# Binding the helix and strand edge of a FeoA-like domain

A methionine on a short helix lies at the heart of this site, offering a flexible, nonpolar side chain among charged neighbors. It belongs to the target, a ferrous iron transporter FeoA-like domain-containing protein from Eubacteriales.

Target sequence: MTHIVQLTELKRGEKAVITELISFKEMRRRLQDMGMIEGTTVECVGKSPLGDPCAFLIRGAVIALRKEDAGSVMVECSD

Starting minibinder, 91 residues: GDEIVISYFLPPGEDGRPRARVARVPRSILRKFLPEEAIERASPEAAEAFRRRLRRRGVEVDPEEIEELTVEDLKEIFREGIIVAPYLPLQ

Computed backbone of the complex, before any changes:
Amino acid sequence: MTHIVQLTELKRGEKAVITELISFKEMRRRLQDMGMIEGTTVECVGKSPLGDPCAFLIRGAVIALRKEDAGSVMVECSD
Amino acid sequence: GDEIVISYFLPPGEDGRPRARVARVPRSILRKFLPEEAIERASPEAAEAFRRRLRRRGVEVDPEEIEELTVEDLKEIFREGIIVAPYLPLQ
């Protein structure tokens, strides 16, 4: 089964597909510029030792996002 | 090599265009902010493709800039929600 969650809910090694960005205009543009668009696969590679930001692999690039911004990215993942 | 080249967004310029900068960060400092796997999975090819993608989308990417960022600089970068893509160090 699949379900939709915030990107921040992925654990290290989990993969999901981006379904929607609900961020504001400037941050939304930045996320889209990095390749975070609907249908793109993302993998959580871990969290900062400080607990924030989180690191993700997207289209070959490792991107660090703070929780607030990652929480605006909705993804579909499998149980 | 013990430095990682990263890319990060800046506040928009006076014309409102998105802007990004490239900087060098010691690995020992970057490890305080990113998990080791994130650093290990970085690649020069992905870094180059990432910068090209930004430019194609109209982001003003400063020429490669040799800049030593401190822990305090990185805290500010991450507090601003500025996105970072670590790369392998240049030789």
């Amino acid at each position: 089964m699949t379900h939709i969650v915030q990107l921040t809910e992925l654990k290290r090694g989990e993969k999901a597909v981006i379904t929607e960005l609900i961020s504001f205009k400037e941050m939304r543009r930045r996320l889209q510029d990095m390749g975070m668009i609907e249908g793109t696969t993302v993998e959580c590679v871990g969290k900062s030792p400080l607990g924030d930001p989180c690191a993700f692999l997207i289209r070959g690039a490792v991107i660090a996002l703070r929780k607030e911004d990652a929480g605006s990215v909705m993804v579909e993942c499998s149980d | 090599g013990d430095e990682i080249v990263i890319s990060y967004f800046l506040p928009p310029g006076e014309d409102g265009r998105p802007r990004a900068r490239v900087a060098r960060v010691p690995r020992s400092i970057l490890r305080k902010f990113l998990p080791e796997e994130a650093i290990e999975r970085a690649s020069p090819e992905a870094a180059e493709a990432f910068r090209r993608r930004l430019r194609r989308r109209g982001v003003e990417v400063d020429p490669e800039e040799i800049e030593e960022l401190t822990v305090e600089d990185l805290k500010e970068i991450f507090r601003e929600g500025i996105i970072v893509a670590p790369y392998l160090p240049l030789q």

That methionine, target M34, begins in contact with binder F9, F50 and I83. Nearby, binder R57 forms a salt bridge with target D33, while the backbone of binder V84 pairs with a target strand at A64.

Every structure and binding outcome here comes from computation, not experiment. A script chooses each candidate's substitutions and applies them to the parent sequence, the best design so far. Residues belong to the binder unless marked as the target's.

## Binder helices and the target's charged residues

Candidate 1 carries E37K and A49R. E37, in helix 2, grazes target R12 and V45; A49, in helix 3, has no lasting contact. The variant's predicted grip on the target loosens. K37 only brushes target V45, R49 finds no partner, and P12 leaves target E26. Reversing a charge near target R12 may be unfavorable, though neither substitution is tested alone.

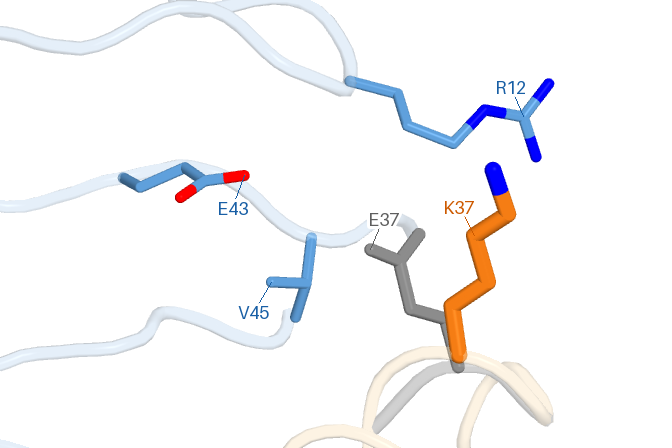
E37K beside target R12, E43 and V45, with the old side chain gray, the new one orange and target residues blue. Only one of the repeated predictions is pictured each time, with dashes for its possible hydrogen bonds; the description keeps to bonds found in a majority of the models.

Candidate 2 combines E37R with L54I and R57T in helix 3, where L54 rests against target D33 and R57 pairs with its charge. These substitutions likely make a looser binder than the parent sequence. R37 lies against the similarly charged target R12, I54 shifts to target M34, and T57 touches target D33 without a salt bridge. Added repulsion and lost attraction could both contribute.

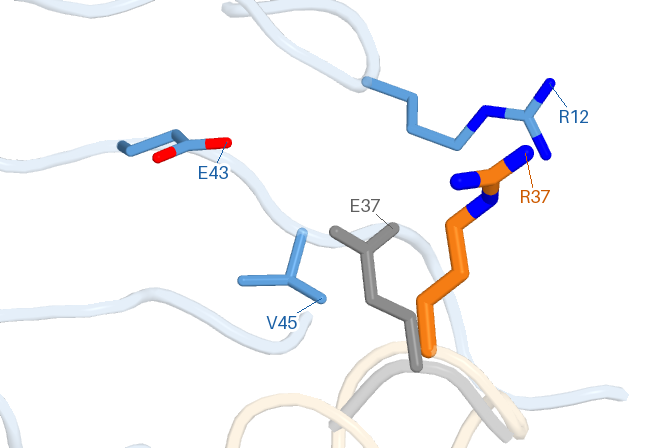
E37R near target R12, E43 and V45.

Candidate 3 brings K32S, E37D, R53L and R57G. K32, in helix 1, skims the target's S48 loop, and R53, in helix 3, hydrogen-bonds to the backbone of target M34. This form is predicted to grip less tightly. D37 gains a salt bridge with target R12 and L53 meets target M34 and R59, but G57 hardly reaches target D33. The lost polar contacts of helix 3 plausibly outweigh the gains.

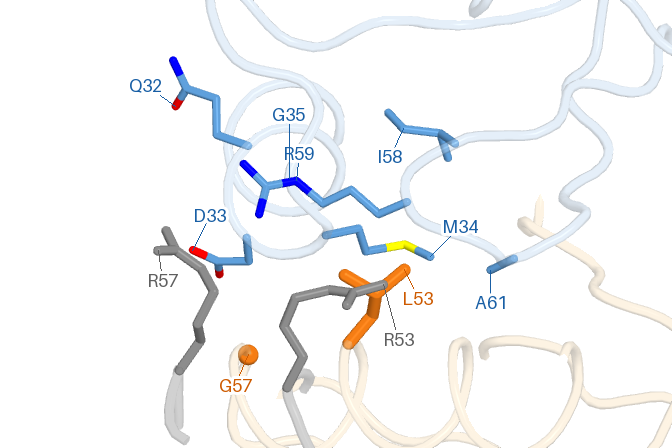
R53L and R57G with target D33, M34 and R59.

Candidate 4 pairs K32N with R53V, again replacing the lightly engaged lysine and the hydrogen-bonding arginine. Here is what the pair does: it lowers predicted affinity. N32 stays peripheral, V53 makes no steady contact, and backbone hydrogen bonds to target R30 and S48 disappear elsewhere. Valine probably lacks the reach and polarity that arginine supplies.

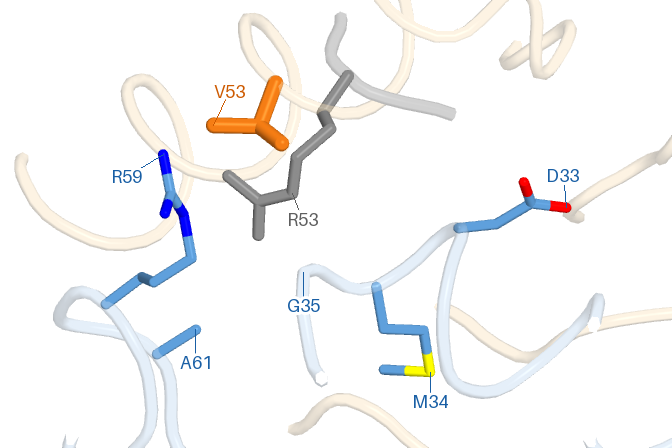
R53V near target M34, R59 and A61.

## Binder strands against the target helix

Candidate 5 introduces F9Y, E80K and I83M. F9 in strand 1 and I83 in strand 3 both lean on target R30 and M34, while E80 in helix 4 grazes target R30 and R66. The modelled grip neither tightens nor loosens appreciably, so the parent sequence stays. Y9 keeps its packing and hydrogen-bonds to target D33, but M83 makes only glancing contact. Gain and loss may cancel.

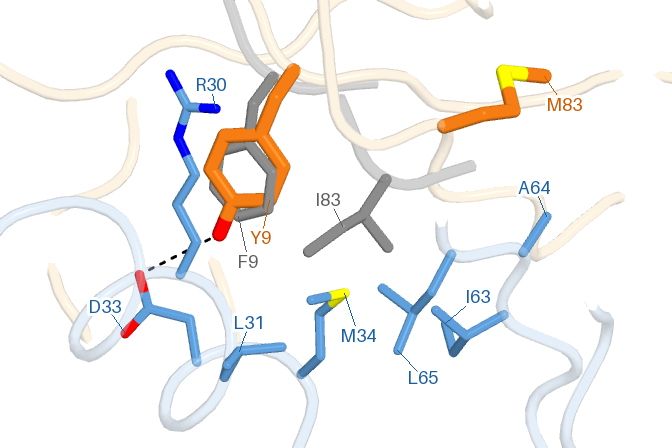
I83M and F9Y with target R30, D33, M34 and L65.

Candidate 6 makes F9L and R57Q, replacing the ring over target R30 and M34 and the charged partner of target D33. The pair is expected to make a looser binder than the parent sequence. L9 scarcely reaches target R30, and neutral Q57 touches target D33 without pairing charges. Both changes plausibly weaken the hold on the target helix.

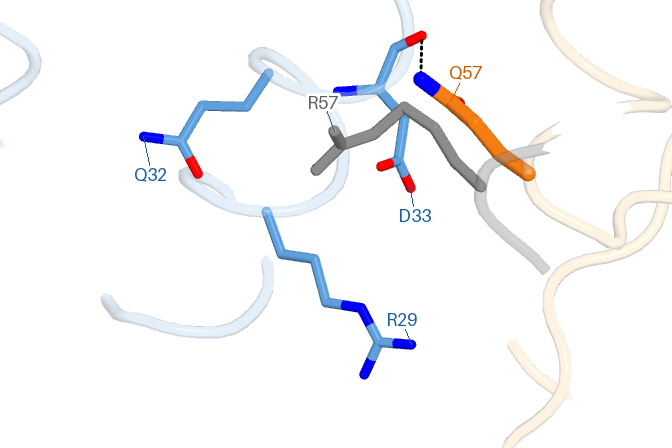
R57Q beside target R29, Q32 and D33.

Candidate 7 carries F9H, I83L, A85I and L88E. F9 and I83 cover target M34, A85 brushes target V62 and I63, and L88 sits unengaged in the following loop. This form is predicted to grip more tightly and becomes the parent sequence.

H9 retains the ring's packing and hydrogen-bonds to target R30. L83, I85 and E88 form backbone hydrogen bonds with target A64, V62 and G60, respectively. Since target A64 originally pairs with V84, strand 3 appears to have shifted register. Longer pairing satisfies exposed backbone groups along a strand edge and may explain the gain, though no single substitution can claim it.

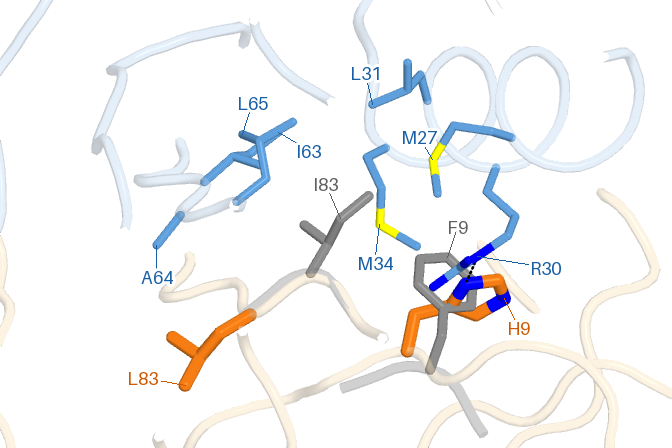
I83L and F9H with target R30, M34 and A64.

Candidate 8 introduces P12V, F33N, I82Y and Y87Q. In the new parent sequence, loop residue P12 touches target E26, F33 skims target S48, I82 rests on target R30 and M34, and Y87 covers target L57, G60 and A61. Here is what the set does: it sharply lowers predicted affinity. Y82 spreads across target M27, M34, I63 and L65, while L54 loses its packing and Q87 keeps the backbone bond to target G60. The bulky tyrosine may crowd the interface, but the other substitutions could share the blame.

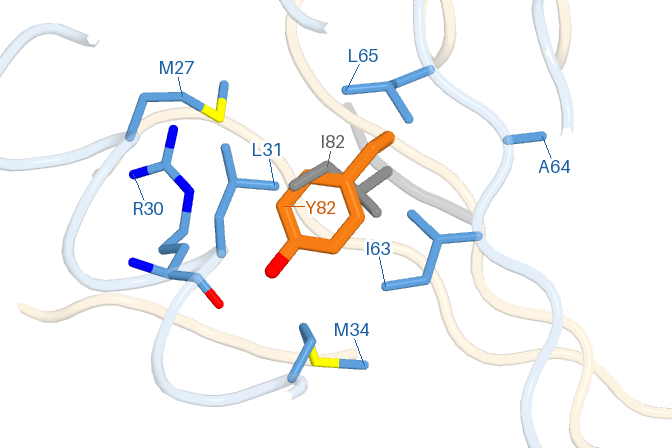
I82Y among target M27, R30, M34, I63 and L65.

## Helix 3 and its surroundings

Candidate 9 pairs L54M with P86F. L54 contacts target D33 and M34; P86, in strand 3, grazes target G60 and A61. The variant's computed grip loosens greatly. M54 keeps the same partners, and F86 meets target V62 as A38 loses it. These contacts do not readily explain so large a drop, although removing proline could alter the strand's shape.

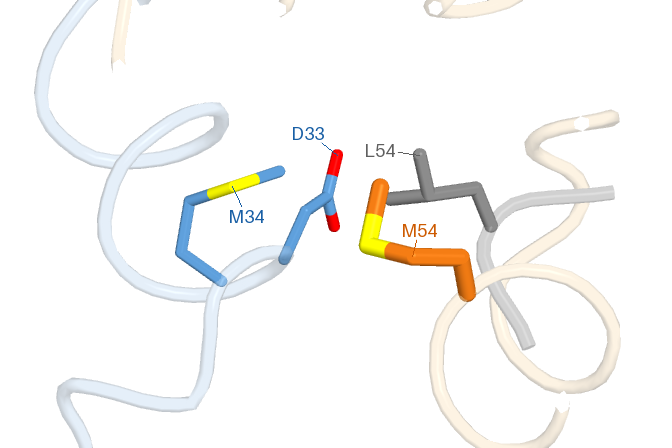
L54M beside target D33 and M34.

Candidate 10 combines the same L54M with R31A, at a helix 1 position with no stable target contact. The pair likely makes a much looser binder than the parent sequence. M54 now contacts target D33 but not target M34, and A31 brushes target P49. Suspicion falls on the repeated L54M, perhaps because leucine fits the space better, but it is never tested alone.

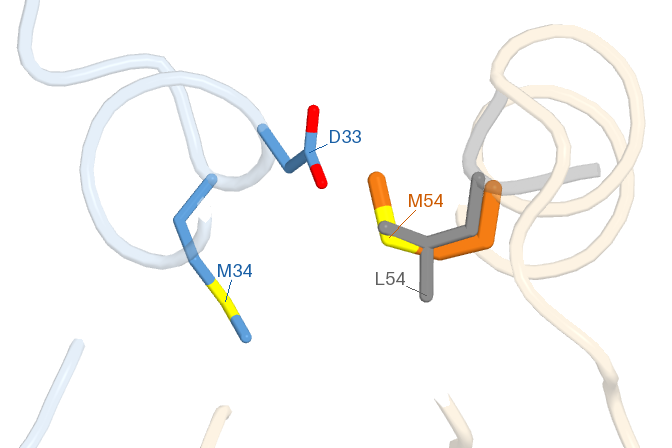
L54M with target D33 and M34.

Candidate 11 makes I6V and S7F in strand 1 and A46G in helix 3. None of the old residues steadily touches the target. This form is predicted to grip more tightly and is carried forward. The new residues make no steady contact either, but L34 now meets target A64 and R53 hydrogen-bonds to the backbone of target R59, while L54 draws back. Any benefit is presumably indirect, through the binder's own packing.

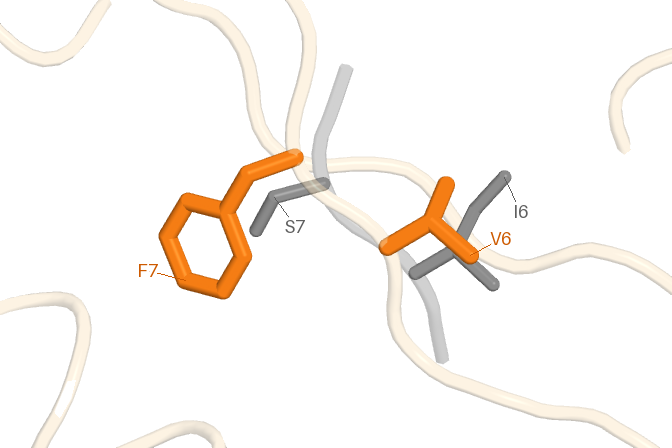
I6V and S7F, with no target residue close enough to draw.

Candidate 12 brings F33L, L54F and I85L. F33 and I85 make backbone hydrogen bonds to target S48 and V62, respectively, and L54 only skims target D33 and M34. Here is what the trio does: it greatly lowers modelled affinity. Those backbone bonds survive and F54 presses on the target helix, but L34 leaves target A64, I82 leaves target L31, and E88 unpairs from target G60. The new side-chain shapes may unsettle the surrounding fit.

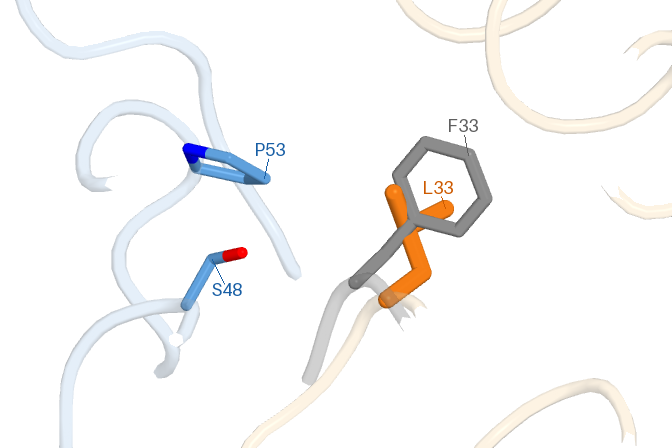
F33L near target S48 and P53.

## The strand edge and its adjoining loop

Candidate 13 carries H9Y, Y87V and L90R. H9 lies on target R30 and M34, Y87 on target L57, G60 and A61, and L90 on target R59 and G60. The predicted grip loosens. Y9 hydrogen-bonds to target D33 and V87 stays engaged, but R90 loses contact and E88 leaves target G60. Repulsion from target R59 may push the binder's tail away.

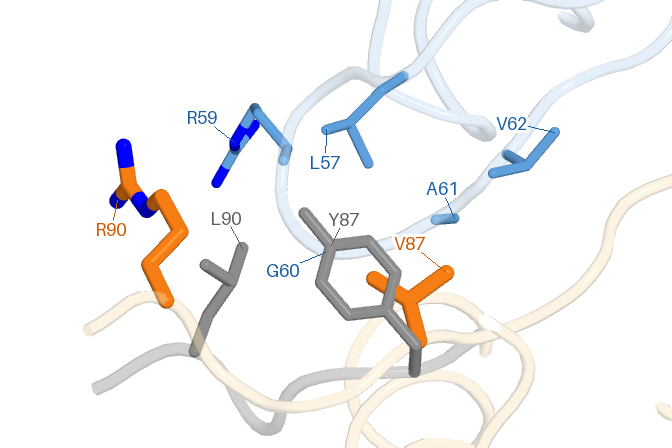
Y87V and L90R with target L57, R59, G60 and V62.

Candidate 14 pairs E37I with Y87Q. E37 now forms a salt bridge with target R12, and Y87 both touches target G60 and pairs with its backbone. These substitutions are expected to make a tighter binder, and both join the parent sequence. I37 settles on target V45, while Q87 keeps the backbone bond and contacts target G60, A61 and V62, although E88 disengages. Nonpolar packing may be worth more here than a salt bridge, but the two substitutions' effects cannot be separated.

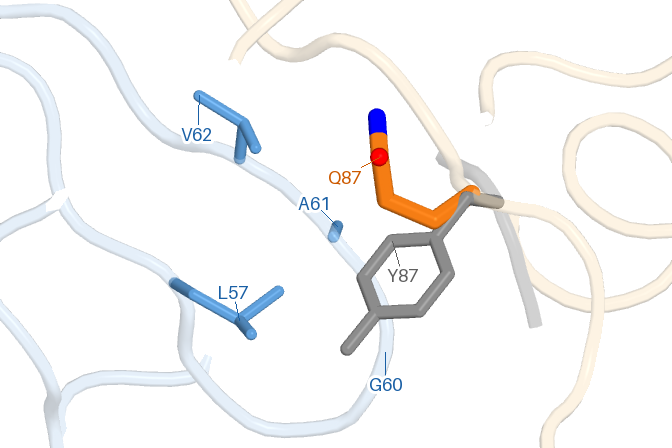
Y87Q beside target L57, G60, A61 and V62.

Candidate 15 introduces H9Y, V84I and I85N. H9 and V84 both touch target M34, and I85 pairs with target V62. This form is predicted to grip far less tightly. I84 reaches target I63 and N85 keeps the pairing, but Y9 and F50 lose target M34, and I37 loses target V45. Asparagine favors strands less than isoleucine does and may disturb the packing around this one.

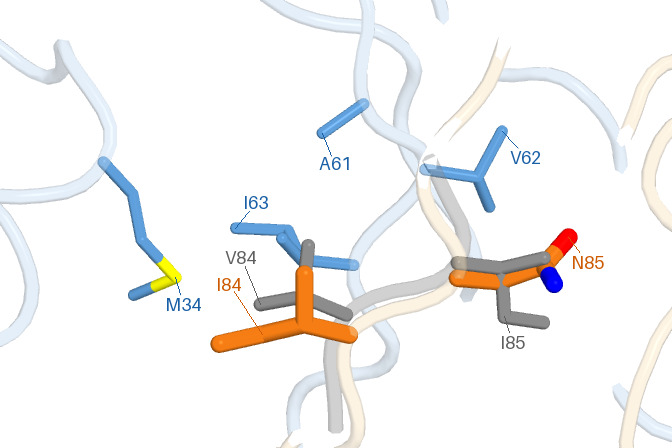
V84I and I85N with target M34, V62 and I63.

Candidate 16 makes I37A, R79D and I85N. I37 rests on target V45, while R79 in helix 4 and I85 make backbone hydrogen bonds to target R66 and V62, respectively. Here is what the set does: it steeply lowers predicted affinity. Both bonds persist, but A37 hardly reaches target V45 and L34 leaves target A64. I85N is again a suspect, alongside the shortened side chain at 37; keeping backbone bonds appears insufficient.

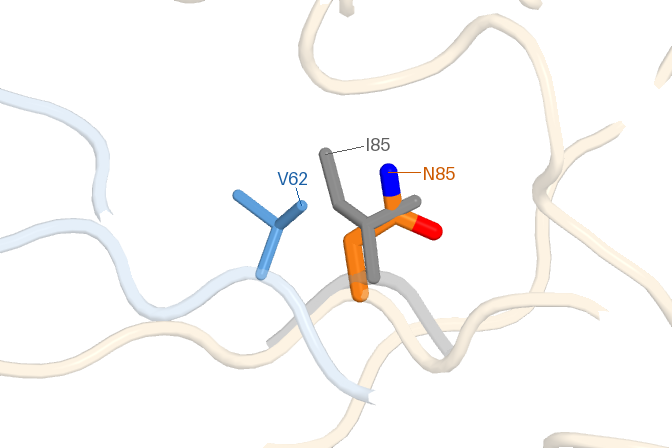
I85N beside target V62.

## The whole interface

Candidate 14 is the best design overall, carrying I6V, S7F, F9H, E37I, A46G, I83L, A85I, Y87Q and L88E. It is predicted to bind far better than the starting design, and its interface is modelled with confidence.

Final sequence: GDEIVVFYHLPPGEDGRPRARVARVPRSILRKFLPEIAIERASPEGAEAFRRRLRRRGVEVDPEEIEELTVEDLKEIFREGILVIPQEPLQ

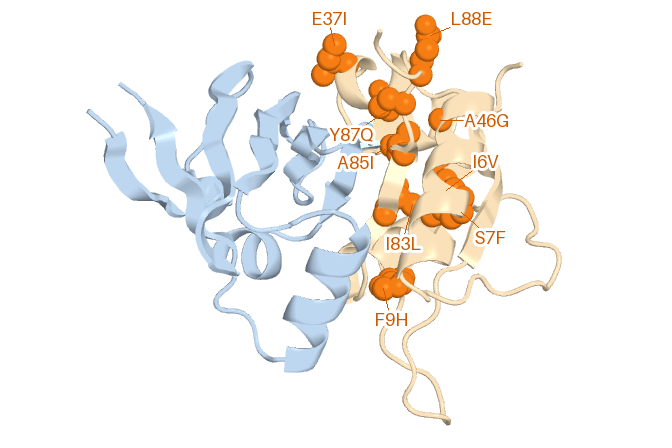
The final complex, with the target pale blue, the binder pale orange and side chains that differ from the start as orange spheres.

The predictions favor a binder strand paired along target A64, V62 and G60, with nonpolar L83 and I85 followed by Q87. Against the target helix, they favor a ring at 9 and hydrophobic F50 and V84 around target M34, with I82 beside target R30 and L31. Long, charged R53 and R57 reach the backbone of target R59 and the carboxylate of target D33, respectively, while a branched, nonpolar residue at 37 suits target V45.

The cautions are less certain because every substitution comes with others. The predictions disfavor positive charge at 37 or 90 near target arginines, loss of R53 or R57, replacement of L54, a bulky aromatic at 82, and asparagine at 85.